The target is a putative kinase from Actinomycetospora.

Target sequence: MAEVVLVIGLQACGKTTFFRVHLGSTHVLVSKDAMPRSARHREARLIRELAAALAAGHDVCVDNTQPSAAERAGVIAAARAAGAQVVGHWWHPDLPLSLERNARRAEPVPLVGLYAASARWEEPRLDEGFDELVEHP

Starting minibinder sequence: PSEEHKKLAEELEKIFQAMMSIGLAMQDLFLKFMRAGRLKNAKKIEKIMDKFLRFMDEFQRFKQKFEAMQ

The structures and binding effects described here all come from computational prediction, and none has been measured.

## Leu53 to lysine

The L53K mutant scores far below the starting design. Leu53, on the binder's second helix, rests against the target's Leu111, Val112 and Tyr115, and with lysine there the binder cannot be placed with confidence. The likely problem is that a charged amine must give up water to enter this largely nonpolar patch. The starting sequence remains the working design.

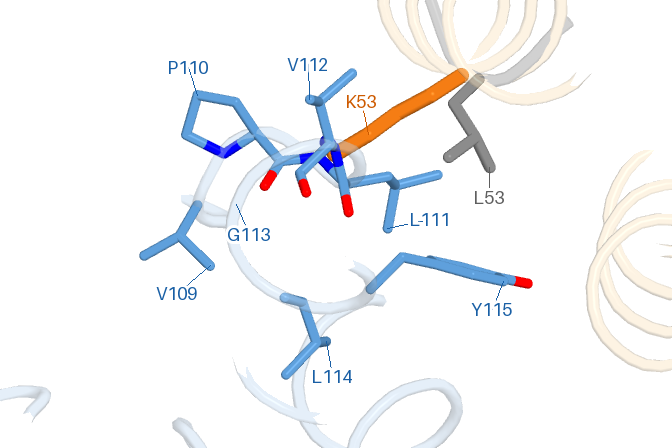
L53K laid onto the earlier design's pose, with the old side chain in gray, the new one in orange and target residues, including Leu111, Val112 and Tyr115, in blue. Each close-up shows one of several predicted models, with close polar atoms joined by dashes; only those that persist from model to model count as bonds in the text.

## Met20 to asparagine

With M20N, predicted affinity falls, and the mutation is not kept. Met20 extends from the binder's first helix to meet the target's Leu99, while the mutant has no reliable bound model. Asparagine is shorter and much more polar than methionine, so it probably makes a poor partner for a leucine side chain.

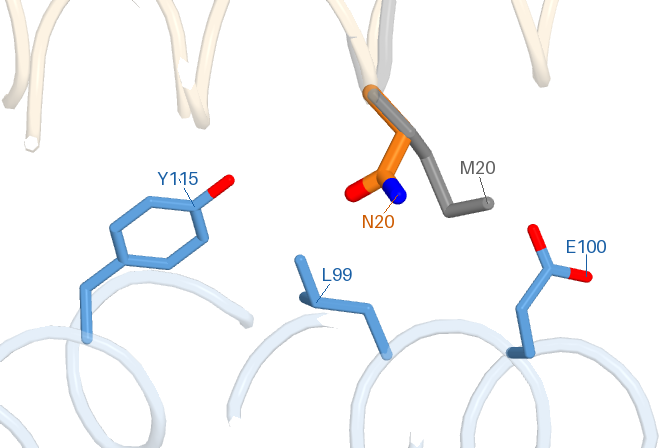
M20N overlaid on the earlier design's pose, beside target residues Leu99, Glu100 and Tyr115.

## Gln64 to lysine

Q64K leaves predicted affinity about where it was. Near the end of the binder's second helix, Gln64 lies against the target's Pro108 and hydrogen-bonds to the backbone of Arg105 in the same loop. Lysine keeps both contacts and adds a hydrogen bond to the backbone of target Ala103. That bond brings no evident benefit, perhaps because it merely replaces one with water. The working design keeps glutamine.

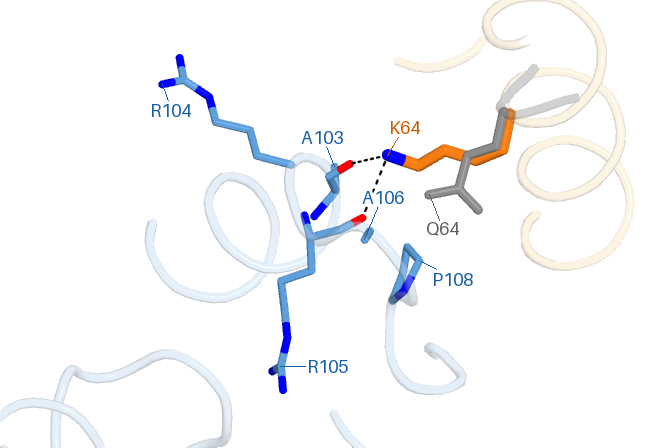
Q64K with the target's Ala103, Arg104, Arg105, Ala106 and Pro108.

## Met49 to valine

M49V scores below the working design and is set aside. Met49, on the binder's second helix, only grazes the target's Tyr115, yet the valine mutant has no dependable placement. So light a contact does not fully explain the result. Valine's shorter reach may matter, as may its branching next to the backbone, which is generally unfavorable in a helix.

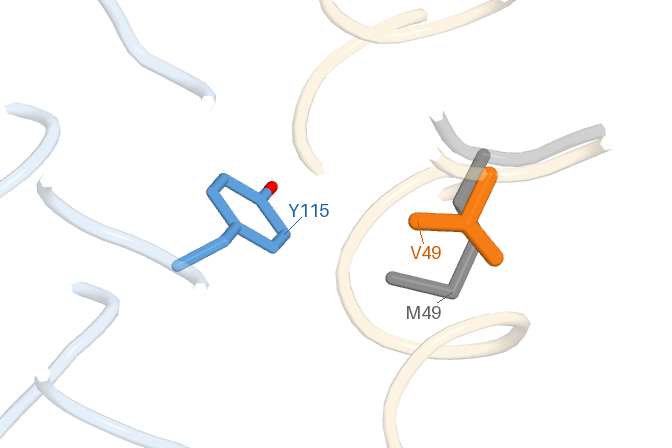
M49V next to the target's Tyr115.

## Leu53 to glycine

Predicted affinity falls steeply with L53G, so leucine stays. Glycine removes the whole side chain that meets the target's Leu111, Val112 and Tyr115, and the modelled complex becomes uncertain. It may also loosen the binder's helix. Together with the lysine mutant, this suggests that avoiding charge is not enough and that the position needs nonpolar bulk.

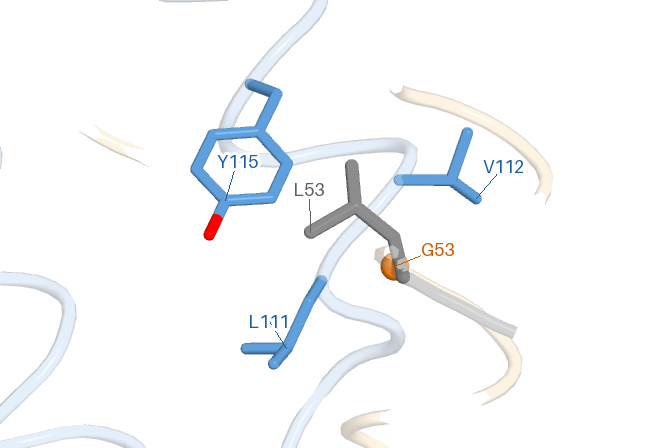
L53G with target residues Leu111, Val112 and Tyr115.

## Leu24 to arginine

The L24R mutant has a much lower predicted affinity than the working design and is dropped. On the binder's first helix, Leu24 nestles against the target's Leu95, Pro96 and Leu99, while its backbone hydrogen-bonds to target Tyr115. No convincing arrangement emerges with arginine, whose long, charged side chain is probably hard to accommodate in this hydrophobic cluster.

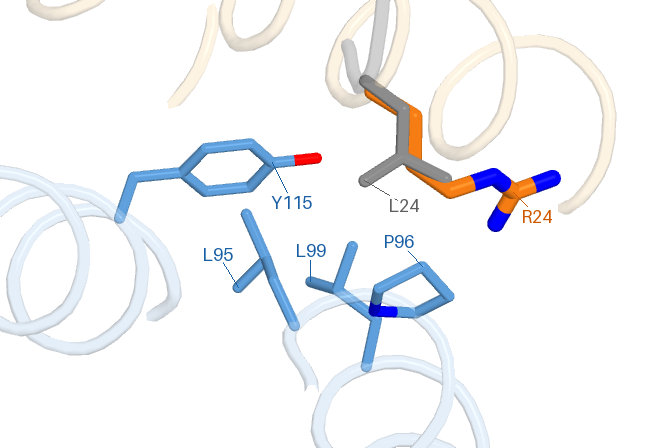
L24R among the target's Leu95, Pro96, Leu99 and Tyr115.

## Asp57 to valine

D57V scores far below the working design, which is unchanged. Asp57, on the binder's second helix, sits against the target's Pro110 and Leu111 and hydrogen-bonds to the Leu111 backbone. A target helix begins here, and the free backbone NH groups at the start of a helix are natural partners for a carboxylate. Valine's side chain cannot accept such a bond, which may be why the mutant's position on the target is unresolved.

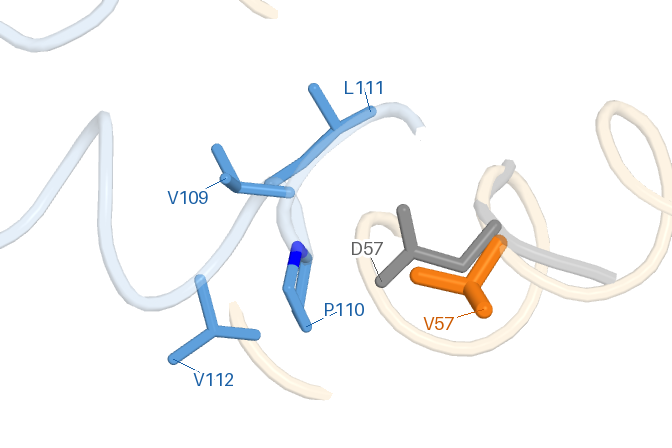
D57V superimposed on the earlier design's pose, with target residues Val109, Pro110, Leu111 and Val112.

## Leu24 to alanine

With L24A, predicted affinity is far lower, and the working design retains leucine. Alanine offers just a methyl group where Leu24 spans the target's Leu95, Pro96 and Leu99, and no trustworthy complex is predicted. Since alanine is uncharged and comfortable in helices, lost hydrophobic contact is the simplest explanation.

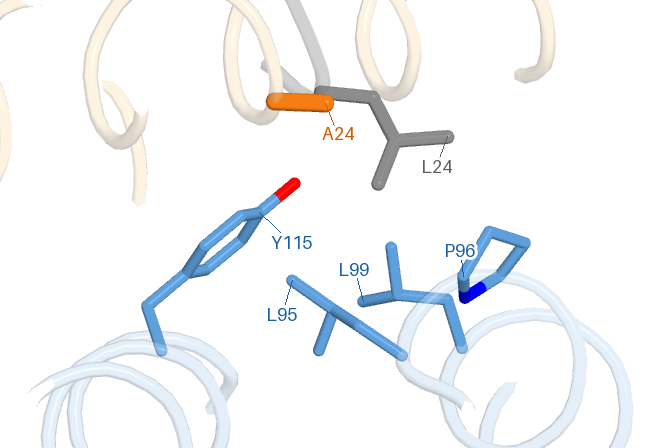
L24A with Leu95, Pro96, Leu99 and Tyr115 of the target.

## Phe16 to tyrosine

With F16Y, predicted affinity rises, and this mutant becomes the working design. Phe16, on the binder's first helix, makes only glancing contact with the target's Ala103. Tyrosine keeps that contact and also brushes target Leu111. Its hydroxyl makes the side chain a little longer and more polar, which may suit the edge of an interface, but these faint contacts do not clearly account for the gain.

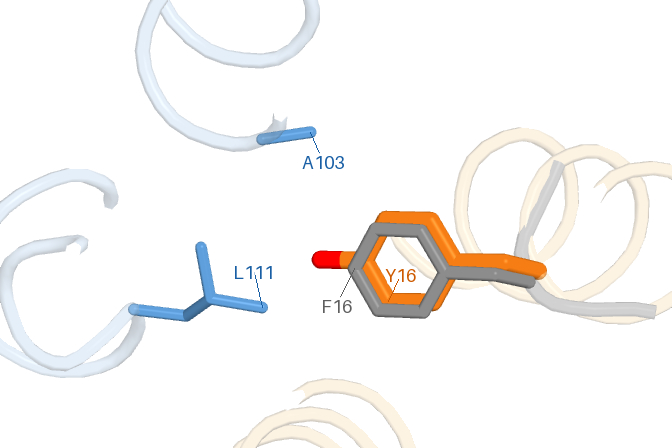
F16Y near the target's Ala103 and Leu111.

## Gln27 to methionine

Q27M scores far below the new working design and is not carried forward. Gln27, on the binder's first helix, lies against the target's Leu95 and Tyr115 and hydrogen-bonds to the Tyr115 backbone. The mutant yields no well-defined complex. Methionine has similar length and flexibility but lacks the amide, which points to the hydrogen bond as an important part of glutamine's role.

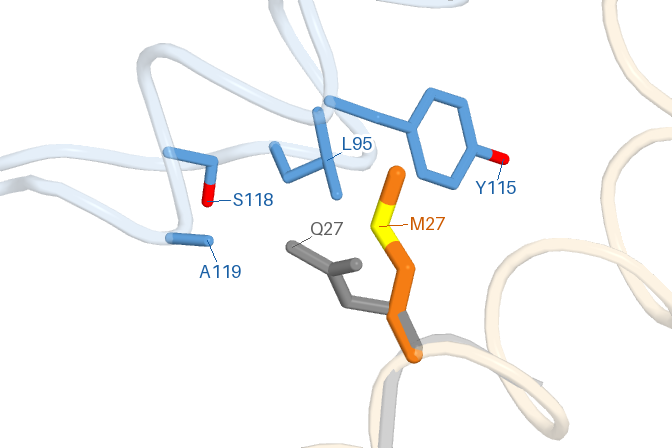
Q27M laid onto the earlier design's pose, with target residues Leu95, Tyr115, Ser118 and Ala119.

## Leu24 to valine

Predicted affinity falls sharply for L24V, and the mutation is discarded. In the working design, Leu24 still meets the target's Leu95, Pro96 and Leu99, but with valine the binder's placement is doubtful. Valine is hydrophobic too, so that property alone seems insufficient. It is a carbon shorter and branches earlier, and it may fail to reach the same surface.

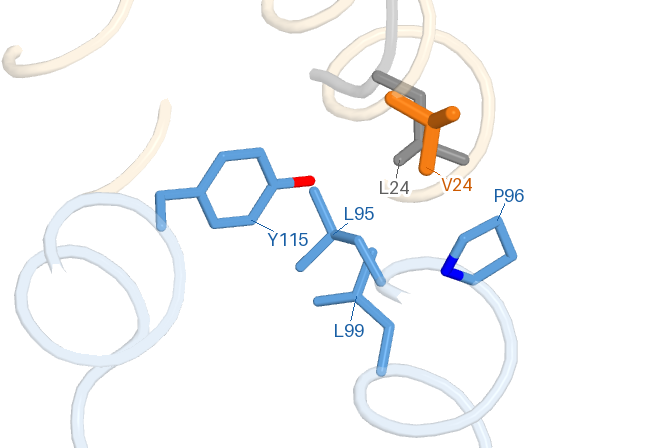
L24V beside target residues Leu95, Pro96, Leu99 and Tyr115.

## Leu24 to tyrosine

The L24Y mutant scores far below the working design. Leucine's fit against the target's Leu95, Pro96 and Leu99 gives way to an uncertain model, possibly because the rigid ring is too large for the space. Smaller, larger and charged replacements have all fared badly, suggesting a close match in shape for leucine, which stays.

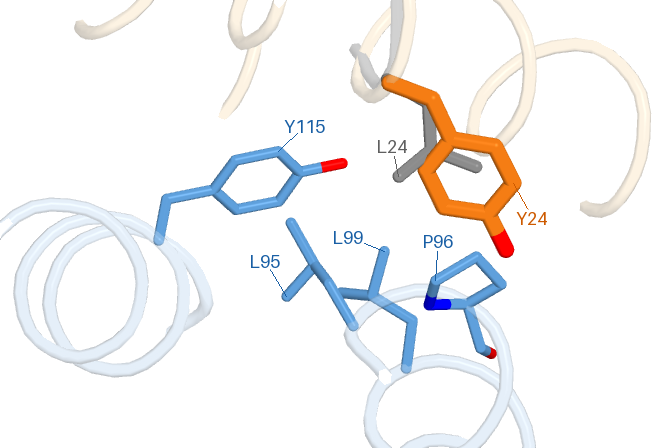
L24Y with the target's Leu95, Pro96, Leu99 and Tyr115.

## Gln27 to leucine

For Q27L, predicted affinity is much lower, so glutamine is retained. Leucine might seem a good neighbor for the target's Leu95 and Tyr115, but the prediction finds no secure way to seat the mutant. Like methionine, it cannot replace glutamine's hydrogen bond to the Tyr115 backbone, and it may leave that polar group covered without a partner.

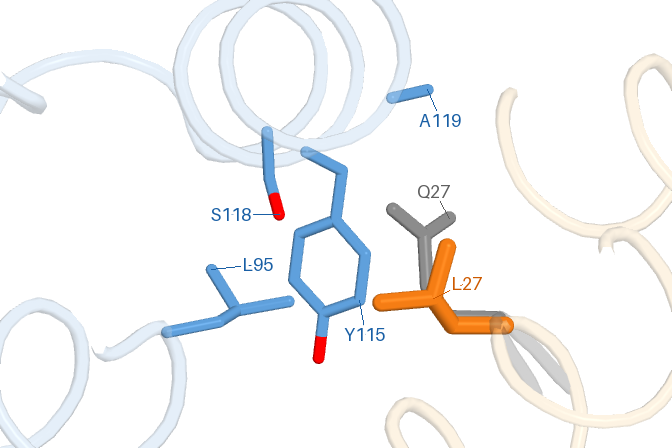
Q27L overlaid on the earlier design's pose, near the target's Leu95, Tyr115, Ser118 and Ala119.

## Gln27 to isoleucine

Q27I scores far below the working design and is also set aside. Isoleucine removes the amide that bonds to the backbone of target Tyr115, and again there is no reliable bound structure. Three differently shaped nonpolar side chains give the same outcome, so the missing polar group is the likeliest common cause.

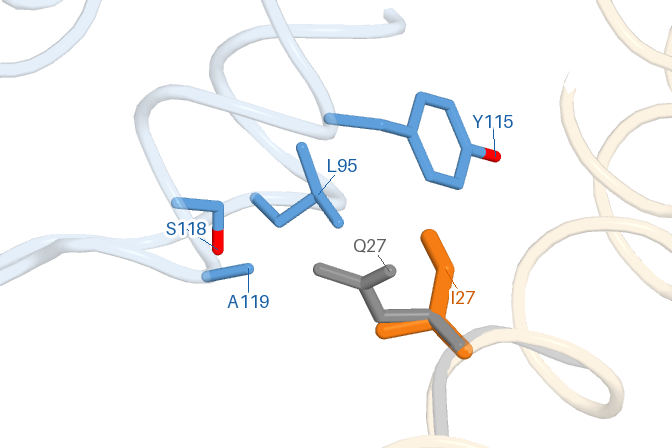
Q27I placed on the earlier design's pose, alongside target residues Leu95, Tyr115, Ser118 and Ala119.

## Met49 to arginine

M49R scores above the working design and is carried forward with F16Y. Where methionine only skims the target's Tyr115, arginine settles against it, and the neighboring binder residue Asp50 gains a contact with target Val112. Arginine's long chain and flat, positively charged tip are well suited to an aromatic ring. That reach could explain why it helps where the short valine hurts.

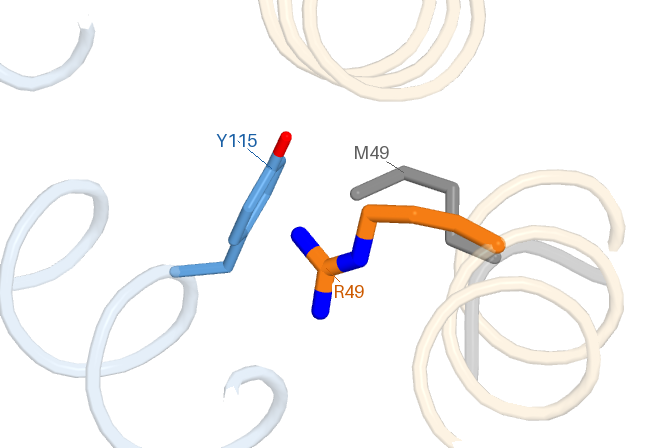
M49R beside Tyr115 of the target.

## Met34 to arginine

Predicted affinity rises sharply with M34R, which joins F16Y/M49R in the working design. Met34, toward the end of the binder's first helix, has no consistent contact with the target. Arginine hydrogen-bonds to the backbone of target Ala119, and the binder's Phe30 now rests against that alanine too. Arginine is a good donor for a backbone carbonyl, and the new bond plausibly fastens this end of the helix to the target.

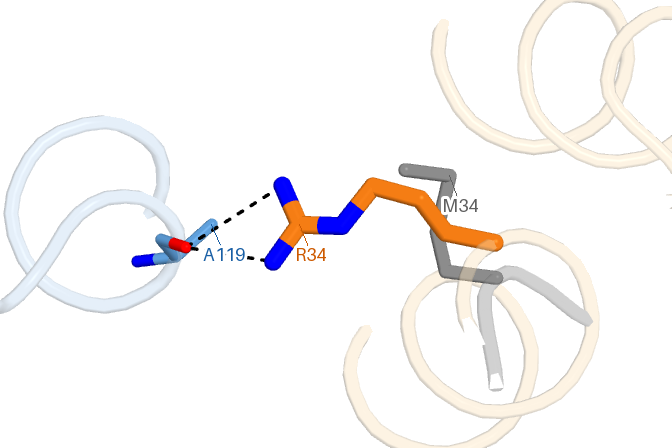
M34R with the target's Ala119.

## Asp57 to leucine

The D57L mutant scores far below the updated working design and is not kept. Aspartate still contacts the target's Pro110 and Leu111 and bonds to the Leu111 backbone, whereas leucine leaves the binding mode unclear. Leucine suits a helix better than valine does, so their shared outcome more likely reflects the lost carboxylate than a disturbed binder helix.

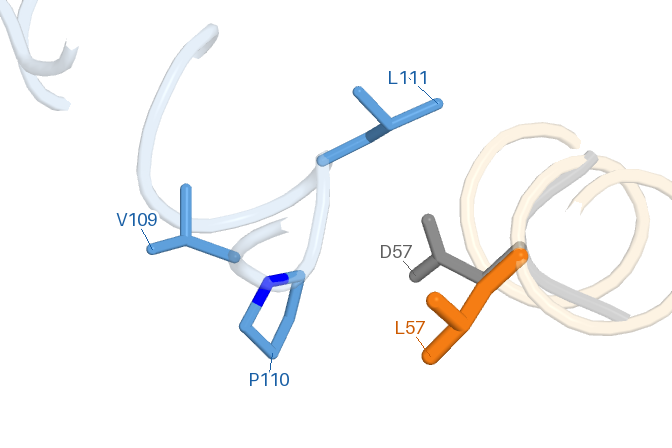
D57L laid onto the earlier design's pose, with target residues Val109, Pro110 and Leu111.

## Arg49 to leucine

With R49L, predicted affinity is lower, so arginine remains. Leucine still lies against the target's Tyr115, but contacts disappear elsewhere: binder Gln27 with target Leu95, binder Phe30 with target Ala119, and binder Asp50 with target Val112. These losses involve both binder helices, suggesting that Arg49 helps set how the whole binder sits.

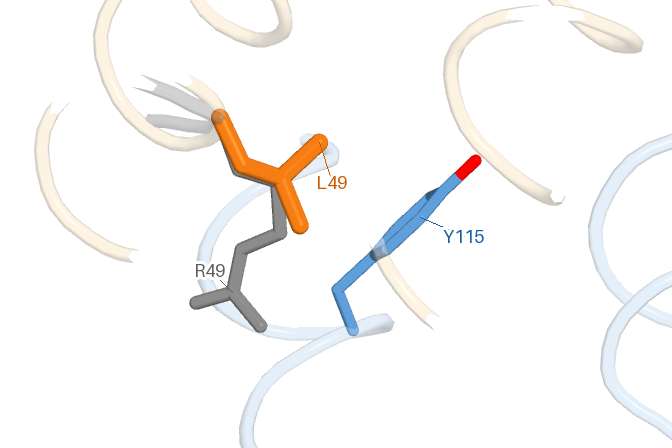
R49L next to target residue Tyr115.

## Asp57 to arginine

For D57R, predicted affinity falls a long way, and the working design keeps aspartate. Its contacts with the target's Pro110 and Leu111 give way to a complex that cannot be modelled with confidence. Arginine is polar, but it is much larger and donates hydrogen bonds, while the Leu111 backbone appears to need a compact acceptor.

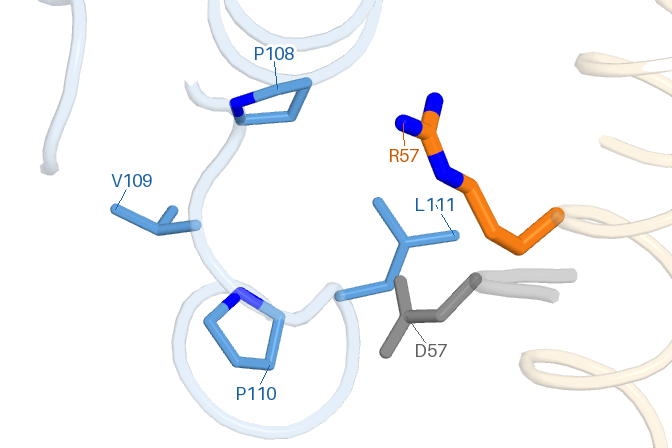
D57R with the target's Pro108, Val109, Pro110 and Leu111.

## The resulting design

The best design overall is F16Y/M34R/M49R. Its predicted affinity is far higher than that of the starting design, and its interface is modelled with confidence.

Final sequence: PSEEHKKLAEELEKIYQAMMSIGLAMQDLFLKFRRAGRLKNAKKIEKIRDKFLRFMDEFQRFKQKFEAMQ

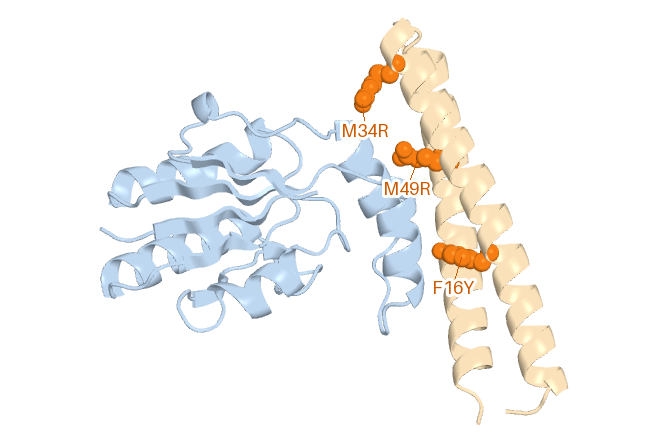
The whole final complex, with the target in pale blue, the binder in pale orange and the side chains changed by F16Y/M34R/M49R as orange spheres.

## What this target wants from a binder

The predictions favor a leucine anchor on each binder helix. Leu24 meets the target's Leu95, Pro96 and Leu99, while Leu53 meets its Leu111, Val112 and Tyr115. The binder's Met20 and Met56 extend this nonpolar surface, although only Met20 is tested here.

Around that core, the models favor polar side chains that bond to the target's backbone: glutamine at binder position 27 for Tyr115, aspartate at 57 for Leu111 and arginine at 34 for Ala119. They also prefer arginine at 49, against target Tyr115, over methionine, valine or leucine. Tyrosine is favored over phenylalanine at 16 for less clear reasons, and position 64 takes glutamine or lysine about equally well.

The changes to avoid, on these predictions, are shrinking or charging either leucine anchor, putting a bulky ring at 24 and placing a short polar residue at 20. Trading Gln27 or Asp57 for a hydrophobic side chain, or reversing the charge at 57, is also predicted to be very costly. Even among nonpolar neighbors, those positions appear to need a side chain that can pair with the target's backbone.